# Designing a nanobody against a 2Fe-2S ferredoxin-type domain-containing protein

Target, a bacterial 2Fe-2S ferredoxin-type domain-containing protein: MNTHATESATAGSTLVAAPTIRYYAPGGVLFEIEGRIGDSVMETGVKNGVPGIVAECGGACSCATCHVYVDEASLELVGAPDDLEDDMLEGTASERLPNSRLSCQLRIQADFNGFTVHVAPEQI

Starting nanobody binder, numbered sequentially along its chain: QVQLQESGGGLVQPGGSLRLSCAASGFTFSDSSMSWVRQAPGEGREWVSYITPEGSFKYYADSVKGRFTIARDNVKNTLYLLMDSLKSDDTAVYYCARVLVIRITGRGTESESVWGQGTQVTVSS

A model of the two together, with the target as the first chain:
Amino acid sequence: MNTHATESATAGSTLVAAPTIRYYAPGGVLFEIEGRIGDSVMETGVKNGVPGIVAECGGACSCATCHVYVDEASLELVGAPDDLEDDMLEGTASERLPNSRLSCQLRIQADFNGFTVHVAPEQI
Amino acid sequence: QVQLQESGGGLVQPGGSLRLSCAASGFTFSDSSMSWVRQAPGEGREWVSYITPEGSFKYYADSVKGRFTIARDNVKNTLYLLMDSLKSDDTAVYYCARVLVIRITGRGTESESVWGQGTQVTVSS
Repeated sequence: MNTHATESATAGSTLVAAPTIRYYAPGGVLFEIEGRIGDSVMETGVKNGVPGIVAECGGACSCATCHVYVDEASLELVGAPDDLEDDMLEGTASERLPNSRLSCQLRIQADFNGFTVHVAPEQI
Repeated sequence: QVQLQESGGGLVQPGGSLRLSCAASGFTFSDSSMSWVRQAPGEGREWVSYITPEGSFKYYADSVKGRFTIARDNVKNTLYLLMDSLKSDDTAVYYCARVLVIRITGRGTESESVWGQGTQVTVSS
């Protein structure tokens, strides 16, 4: 996560339930996947077979093939893309929208339970 | 008991329009993502569109993008598909469905799917 967020009173460093990350894949299937705090949204999706996330660079943020649209309900949990990500988003195969992010730049945090993304229909 | 009942299909000429409806009961409609799926004769099922519970995100298969519009009315518990500029390739049985959910946890993989009975759309000159 590029935006620093102060940990809420509800999240700590102790044992907490794994946040569930929700992916609407191309083809209209919703994947609900237990994530791990610190993993990226891209990594979690790819490891569990969410279709449509190509991630050619493996999360190095040097390709635009992990493009997702962050659901309106989840937008407040993430900040704007940094300059590098912003430049990469201009090269995505699908239309860039205000809620576009590269999922490799979205790190799972304790408050991400229910964090929802829509996988962009084209990644290349 | 979960029920989805489609209506509004029929015979239409190419270039025509239809509005499909889907009445939902037996679950909290306003909390569910909903989809349309179609099946042409002798073909597999093809996903058409989905809409989020709030209706704030709508997504379409490339084959219908720009011609079809998905909508929902959470007061009436009804899902809609507005189909314009219909083509012979759109001939199919159209099903209303809750979005197929695949849940992956440390305990394994589960899936959930609920479908309606379908309504026939025929585009023929």

All structures and outcomes here are computed rather than measured, with each swap's effect inferred from how a prediction model rates the interface.

## CDR3 and the other binding loops

Problem: The binder's Pro53, in CDR2, only grazes target Tyr24, while its Val101, in CDR3, rests against target Leu30 and Glu32. What do P53I and V101F do together?

Solution: Computed binding goes down, and the starting sequence remains the current lead. The model cannot place this design reliably, so neither the new contacts nor the responsible swap can be identified.

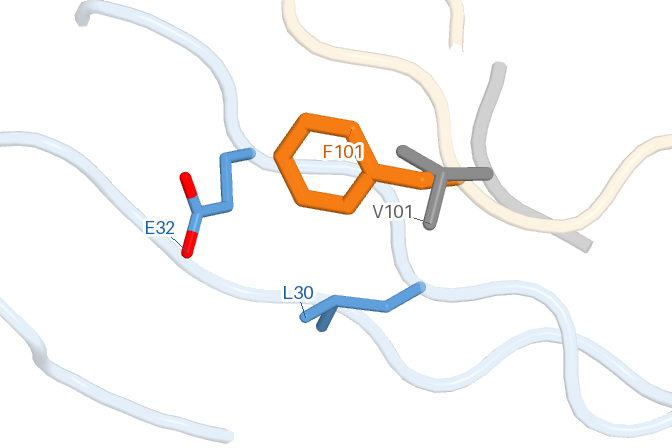
V101F beside target Leu30 and Glu32, with the old side chain gray, the new one orange and target residues blue. Dashes in these pictures mark polar contacts in a single prediction; the text goes by what most predictions agree on, which may be fewer bonds.

Problem: Binder Ile102 touches target Val29 and Phe31 and forms backbone hydrogen bonds with Leu30 and Glu32. Its neighbour Arg103 makes a salt bridge to target Glu32. How does a design with I102L and R103S fare?

Solution: The pair is predicted to diminish binding and is dropped. No dependable pose emerges. Serine cannot keep the salt bridge, and leucine suits a strand less than isoleucine does, so either could contribute.

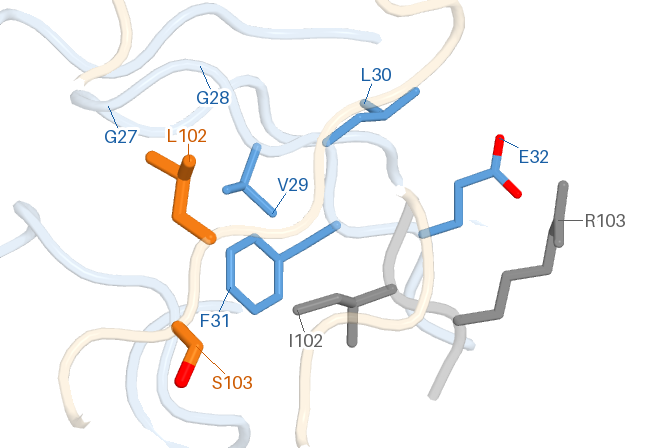
I102L and R103S overlaid on the earlier pose, along target Gly27 to Glu32.

Problem: In CDR1, Ser33 touches and hydrogen-bonds to target Tyr24. In CDR3, Leu100 lies against target Val29 and pairs with the backbone of Leu30. What follows from S33T with L100Y?

Solution: Predicted affinity increases greatly, and this design becomes the current lead. Both new residues keep the same partners. Threonine's extra methyl group or tyrosine's broad ring may fill the interface more snugly, but their contributions cannot be separated.

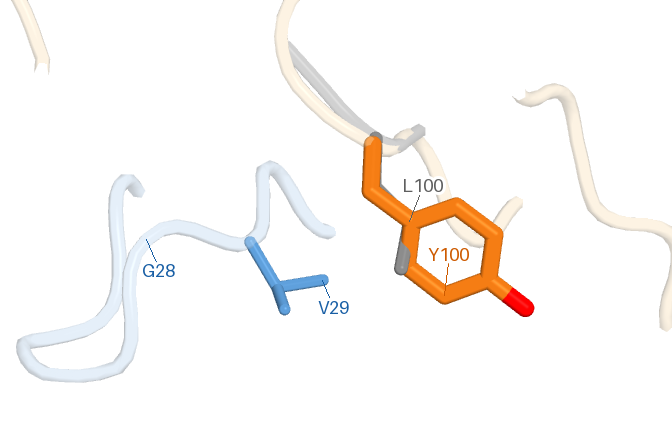
L100Y beside target Gly28 and Val29.

## CDR2 and the CDR3 strand

Problem: Binder Tyr50 leans on target Tyr24 and hydrogen-bonds to His118, while binder Ile102 sits against target Val29 and Phe31. What is the effect of Y50L and I102Y?

Solution: The modelled interaction gets much weaker, so neither swap is kept. The binder's placement is uncertain. Leucine lacks the hydrogen-bonding hydroxyl, and a ring at 102 may be too bulky.

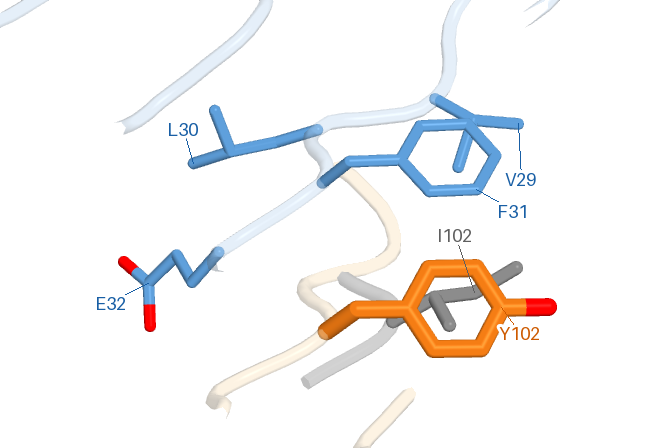
I102Y superimposed on the earlier pose, with target Val29 to Glu32.

Problem: Binder Tyr59 contacts target Pro121, and binder Arg103 pairs its charge with target Glu32. What happens with Y59F and R103H?

Solution: This design is computed to be strongly unfavorable and is set aside. Phe59 still meets target Pro121, but His103 offers target Glu32 a hydrogen bond in place of the salt bridge, a plausible cost. Elsewhere, binder Trp47 loses target Gly28, and binder Gly106 loses its backbone hydrogen bond to target Glu34.

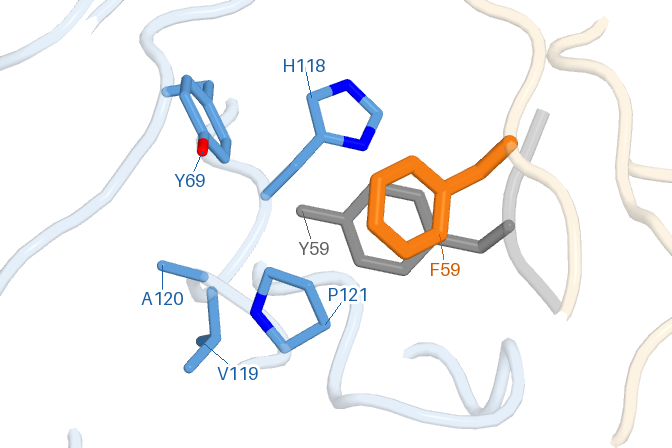
Y59F near target Tyr69, His118 and Pro121.

Problem: Binder Tyr50 bridges target Tyr24 and His118, and binder Val101 lies across target Leu30 and Glu32. Where do Y50T and V101Y take the design?

Solution: Predicted affinity decreases sharply, leaving the current lead in place. With no trustworthy pose, the reasons are tentative: threonine may be too short to reach target His118, or tyrosine may crowd the paired strands.

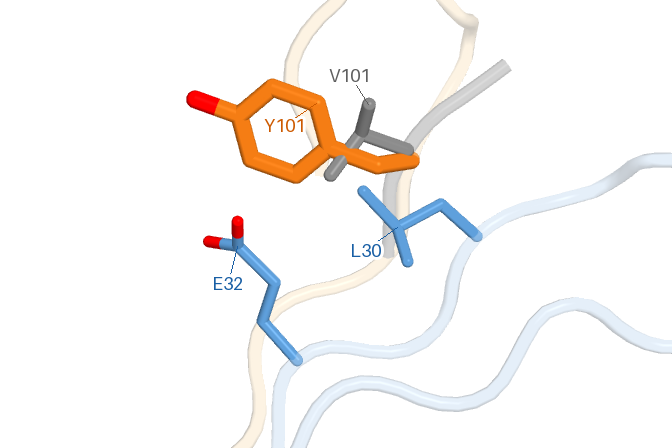
V101Y with target Leu30 and Glu32.

Problem: Binder Arg103 both lies against target Glu32 and forms a salt bridge with it. What does R103H do alone?

Solution: Computed binding goes down steeply, and arginine stays. His103 touches and hydrogen-bonds to target Glu32, but histidine is mostly uncharged at neutral pH, which suggests that positive charge matters here. This swap could account for the earlier loss alongside Y59F.

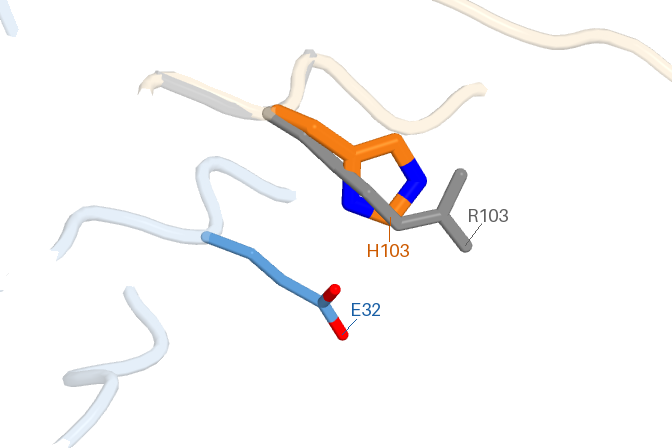
R103H next to target Glu32.

Problem: Binder Phe57 rests on target Tyr69 and His118. Binder Ile104 touches target Ile33 and Asn48 while pairing with the backbone of Glu32 and Glu34. How do F57H and I104V compare with the current lead?

Solution: They are predicted to diminish binding greatly and are discarded. His57 keeps target His118 but loses Tyr69, while Val104 retains its partners with a smaller side chain. Reduced hydrophobic contact at either site may be responsible.

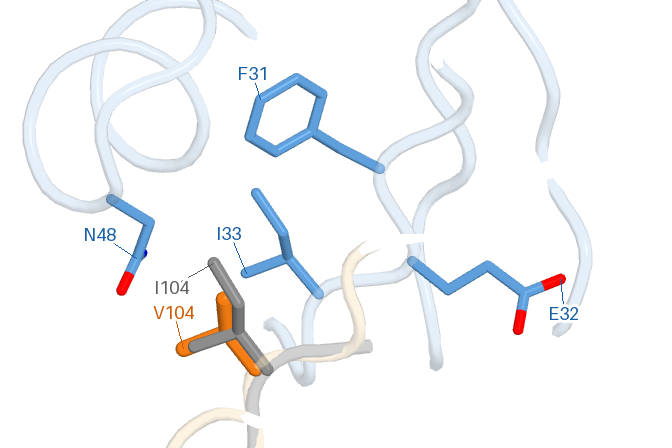
I104V among target Phe31, Glu32, Ile33 and Asn48.

## CDR1 and target Tyr24

Problem: Binder Thr33 sits against target Tyr24 and shares a hydrogen bond with it. What comes of T33W?

Solution: The swap is computed to be highly unfavorable and is not adopted. The model finds no convincing arrangement for the complex. Tryptophan removes the hydroxyl and probably needs more room than this site offers.

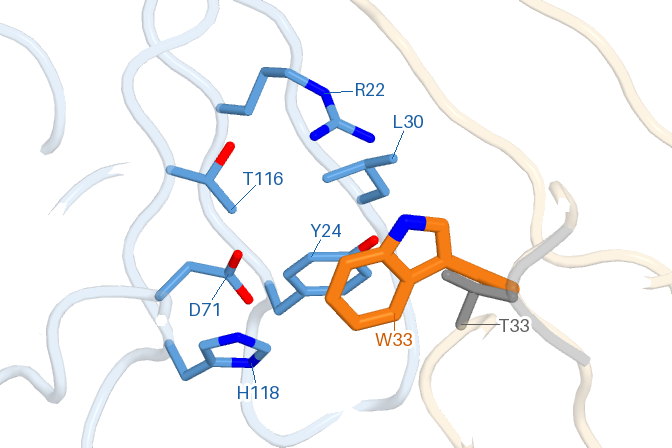
T33W laid over the earlier pose, with target Arg22, Tyr24, Leu30 and His118.

Problem: T33M puts a flexible, nonpolar side chain where binder Thr33 hydrogen-bonds to target Tyr24. How does the prediction respond?

Solution: The modelled interaction gets far weaker, so threonine remains. The pose is again unresolved. Since serine and threonine are accommodated while methionine and tryptophan are not, the site appears to prefer a small residue with a hydroxyl.

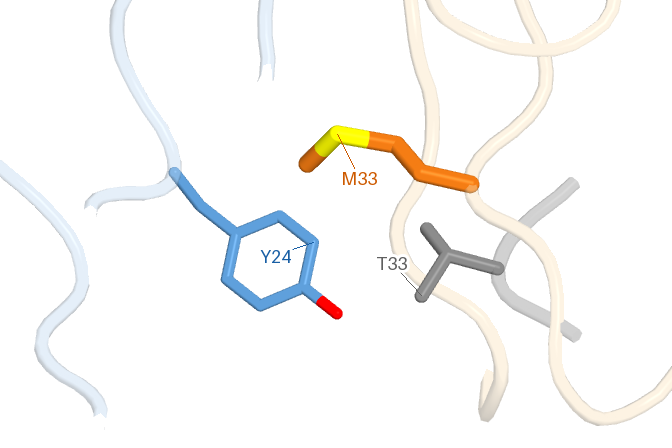
T33M beside target Tyr24.

## The target's Gly28 to Glu34 stretch and His118 patch

Problem: Binder Val101 contacts target Leu30 and Glu32, and binder Thr105 contacts target Glu34. What results from V101F with T105N?

Solution: Predicted affinity decreases greatly, and both swaps are left behind. No reliable contacts can be read. Each design with an aromatic residue at 101 has lost ground, hinting at crowding, although each also carries a second swap.

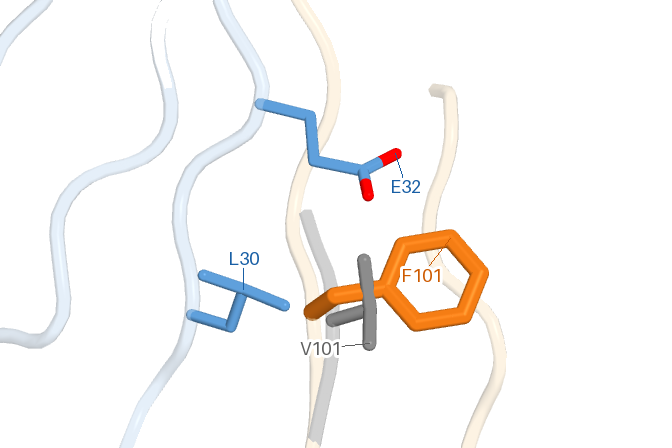
V101F alongside target Leu30 and Glu32.

Problem: Binder Val101 meets target Leu30 and Glu32, and binder Ile102 hydrogen-bonds to the backbone of both. What do V101T and I102P bring?

Solution: Computed binding goes down a long way, and the current lead stands. The binder has no well-defined placement. Proline is the likelier cause, because it lacks the amide hydrogen needed for strand pairing, but this design does not isolate it.

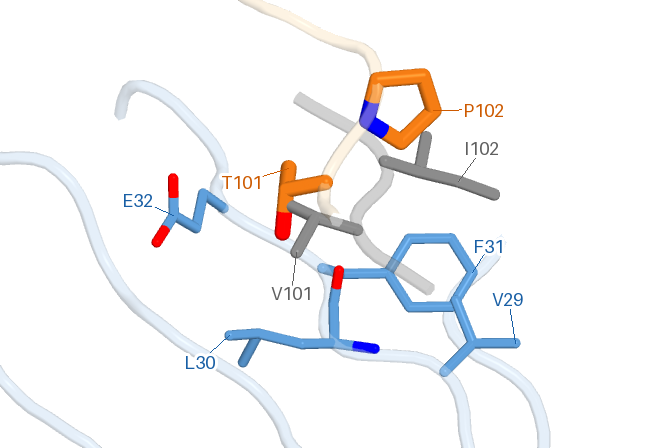
V101T and I102P mapped onto the earlier pose, facing target Val29 to Glu32.

Problem: Binder Val101 touches target Leu30 and Glu32, while binder Arg103 supplies the salt bridge to that glutamate. What happens under V101K and R103Y?

Solution: Predicted affinity is essentially unchanged, and the current lead is retained. Lys101 lies against target Leu30 and takes over the salt bridge to Glu32, which binder Tyr103 still touches. Residues two apart on a strand point the same way, so the charge can apparently come from either position.

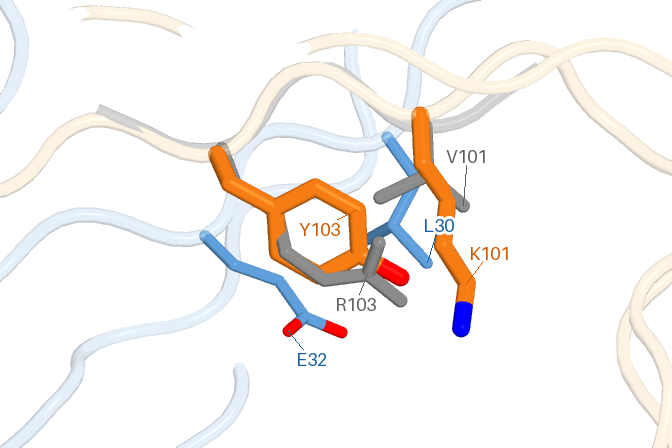
V101K and R103Y with target Leu30 and Glu32.

Problem: Binder Val101 presents a branched, nonpolar side chain to target Leu30 and Glu32. What does V101N do by itself?

Solution: It is predicted to diminish binding severely and is rejected. The model gives no firm pose. Asparagine is a poor strand former and offers little nonpolar surface, so it may fail to cover target Leu30 as valine or the long stem of lysine can.

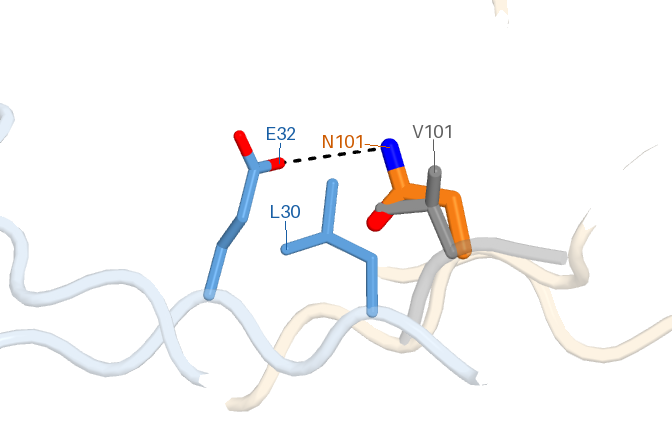
V101N near target Leu30 and Glu32.

Problem: Binder Phe57 lies against target Tyr69 and His118, and binder Val101 against target Leu30 and Glu32. How does a design carrying F57M and V101T fare?

Solution: The modelled interaction gets stronger, making this the current lead. Met57 keeps target His118 and trades Tyr69 for Asp71, perhaps because a flexible chain follows that surface more closely. Thr101, branched like valine, keeps the same partners. Neither swap earns the credit alone, but threonine's acceptance here further implicates proline in the earlier V101T and I102P design.

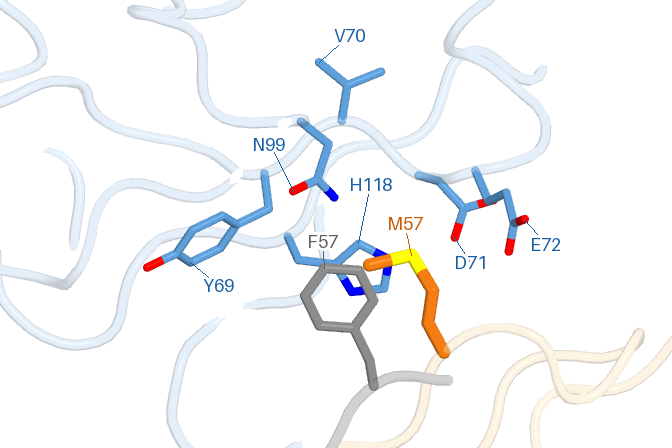
F57M among target Tyr69, Asp71, Glu72 and His118.

Problem: Binder Thr105 touches target Glu34, whereas binder Arg107 has no consistent partner on the target. What is the effect of T105N and R107S?

Solution: The pair is computed to be very unfavorable and is not carried forward. Asn105 touches target Glu34 and hydrogen-bonds to its backbone, while binder Met57 gains target Glu72 and binder Val99 gains target Gly28. However, binder Trp47 and Arg103 lose their packing against target Gly28 and Glu32, respectively, and binder Gly106 loses its hydrogen bond to target Glu34. The loop may shift, or removing a positive charge near these acidic residues may be costly.

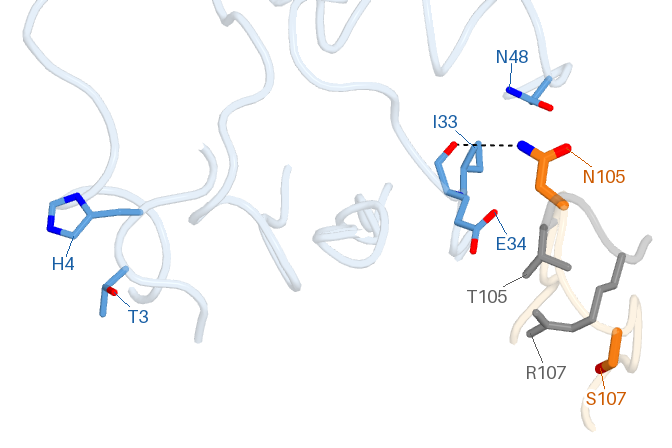
T105N and R107S with target Ile33, Glu34 and Asn48.

Problem: In the current lead, binder Val99 touches only Leu30 of the target. What does V99I change?

Solution: This swap is predicted to boost binding, and the design becomes the current lead. Ile99 reaches target Tyr24, Gly28 and Val29 as well as Leu30. Its extra carbon probably fills a small gap while preserving the branching that suits a strand.

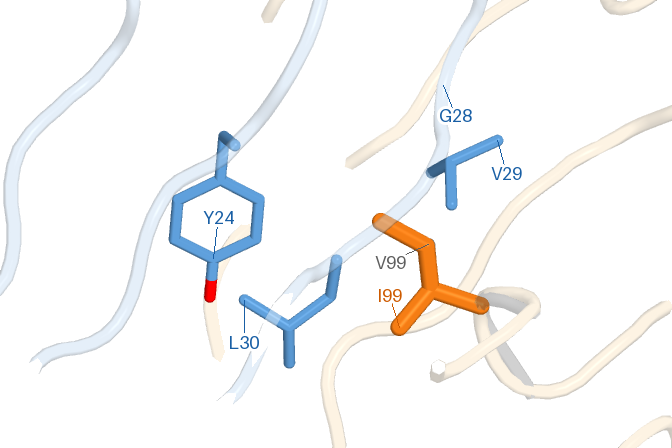
V99I among target Tyr24, Gly28, Val29 and Leu30.

Problem: Binder Gly106 hydrogen-bonds through its backbone to target Glu34. What follows from G106Y?

Solution: Computed binding holds about level, so glycine stays. Tyr106 keeps the hydrogen bond and also rests against target Glu34. The contacts do not explain why this added packing brings no clear gain.

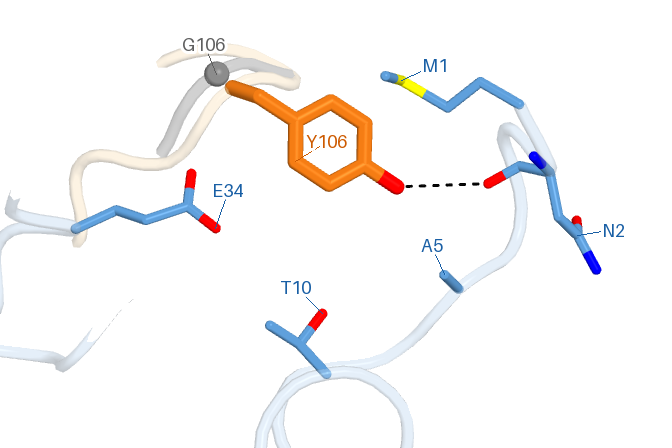
G106Y near target Met1, Asn2, Ala5, Thr10 and Glu34.

## The whole interface

The best design overall carries S33T, F57M, V99I, L100Y and V101T. Its predicted affinity is far above that of the starting nanobody, although its interface is modelled with only moderate confidence.

Final sequence: QVQLQESGGGLVQPGGSLRLSCAASGFTFSDSTMSWVRQAPGEGREWVSYITPEGSMKYYADSVKGRFTIARDNVKNTLYLLMDSLKSDDTAVYYCARIYTIRITGRGTESESVWGQGTQVTVSS

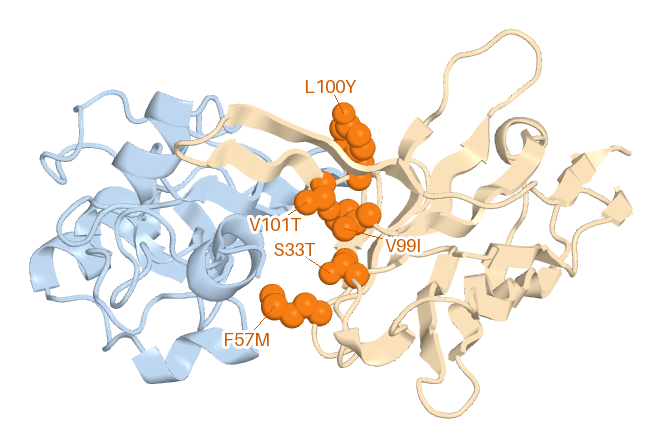
The final complex, with the target pale blue, the binder pale orange and the side chains that differ from the start as orange spheres.

The predictions favor a CDR3 that runs as a strand beside the target's, with binder positions 100, 102 and 104 hydrogen-bonding to the backbone of target Leu30, Glu32 and Glu34. The preferred binder side chains are isoleucine at 99, 102 and 104, and valine or threonine at 101. Target Glu32 appears to want a positive partner, either binder Arg103 or Lys101 combined with Tyr103.

Outside that strand, the predictions favor a small hydroxyl-bearing residue at binder position 33 against target Tyr24, with binder Tyr50 and Met57 against target His118 and framework Trp47 against target Gly27 and Gly28. The binder's Thr33 and Tyr100 are supported only as a pair, as are its Met57 and Thr101.

The clearest things to avoid in the binder are large residues at 33, asparagine at 101 and histidine at 103. Paired swaps also argue, less directly, against aromatics at 101, proline or other replacements for Ile102, smaller residues at 50, F57H with I104V, and T105N with R107S.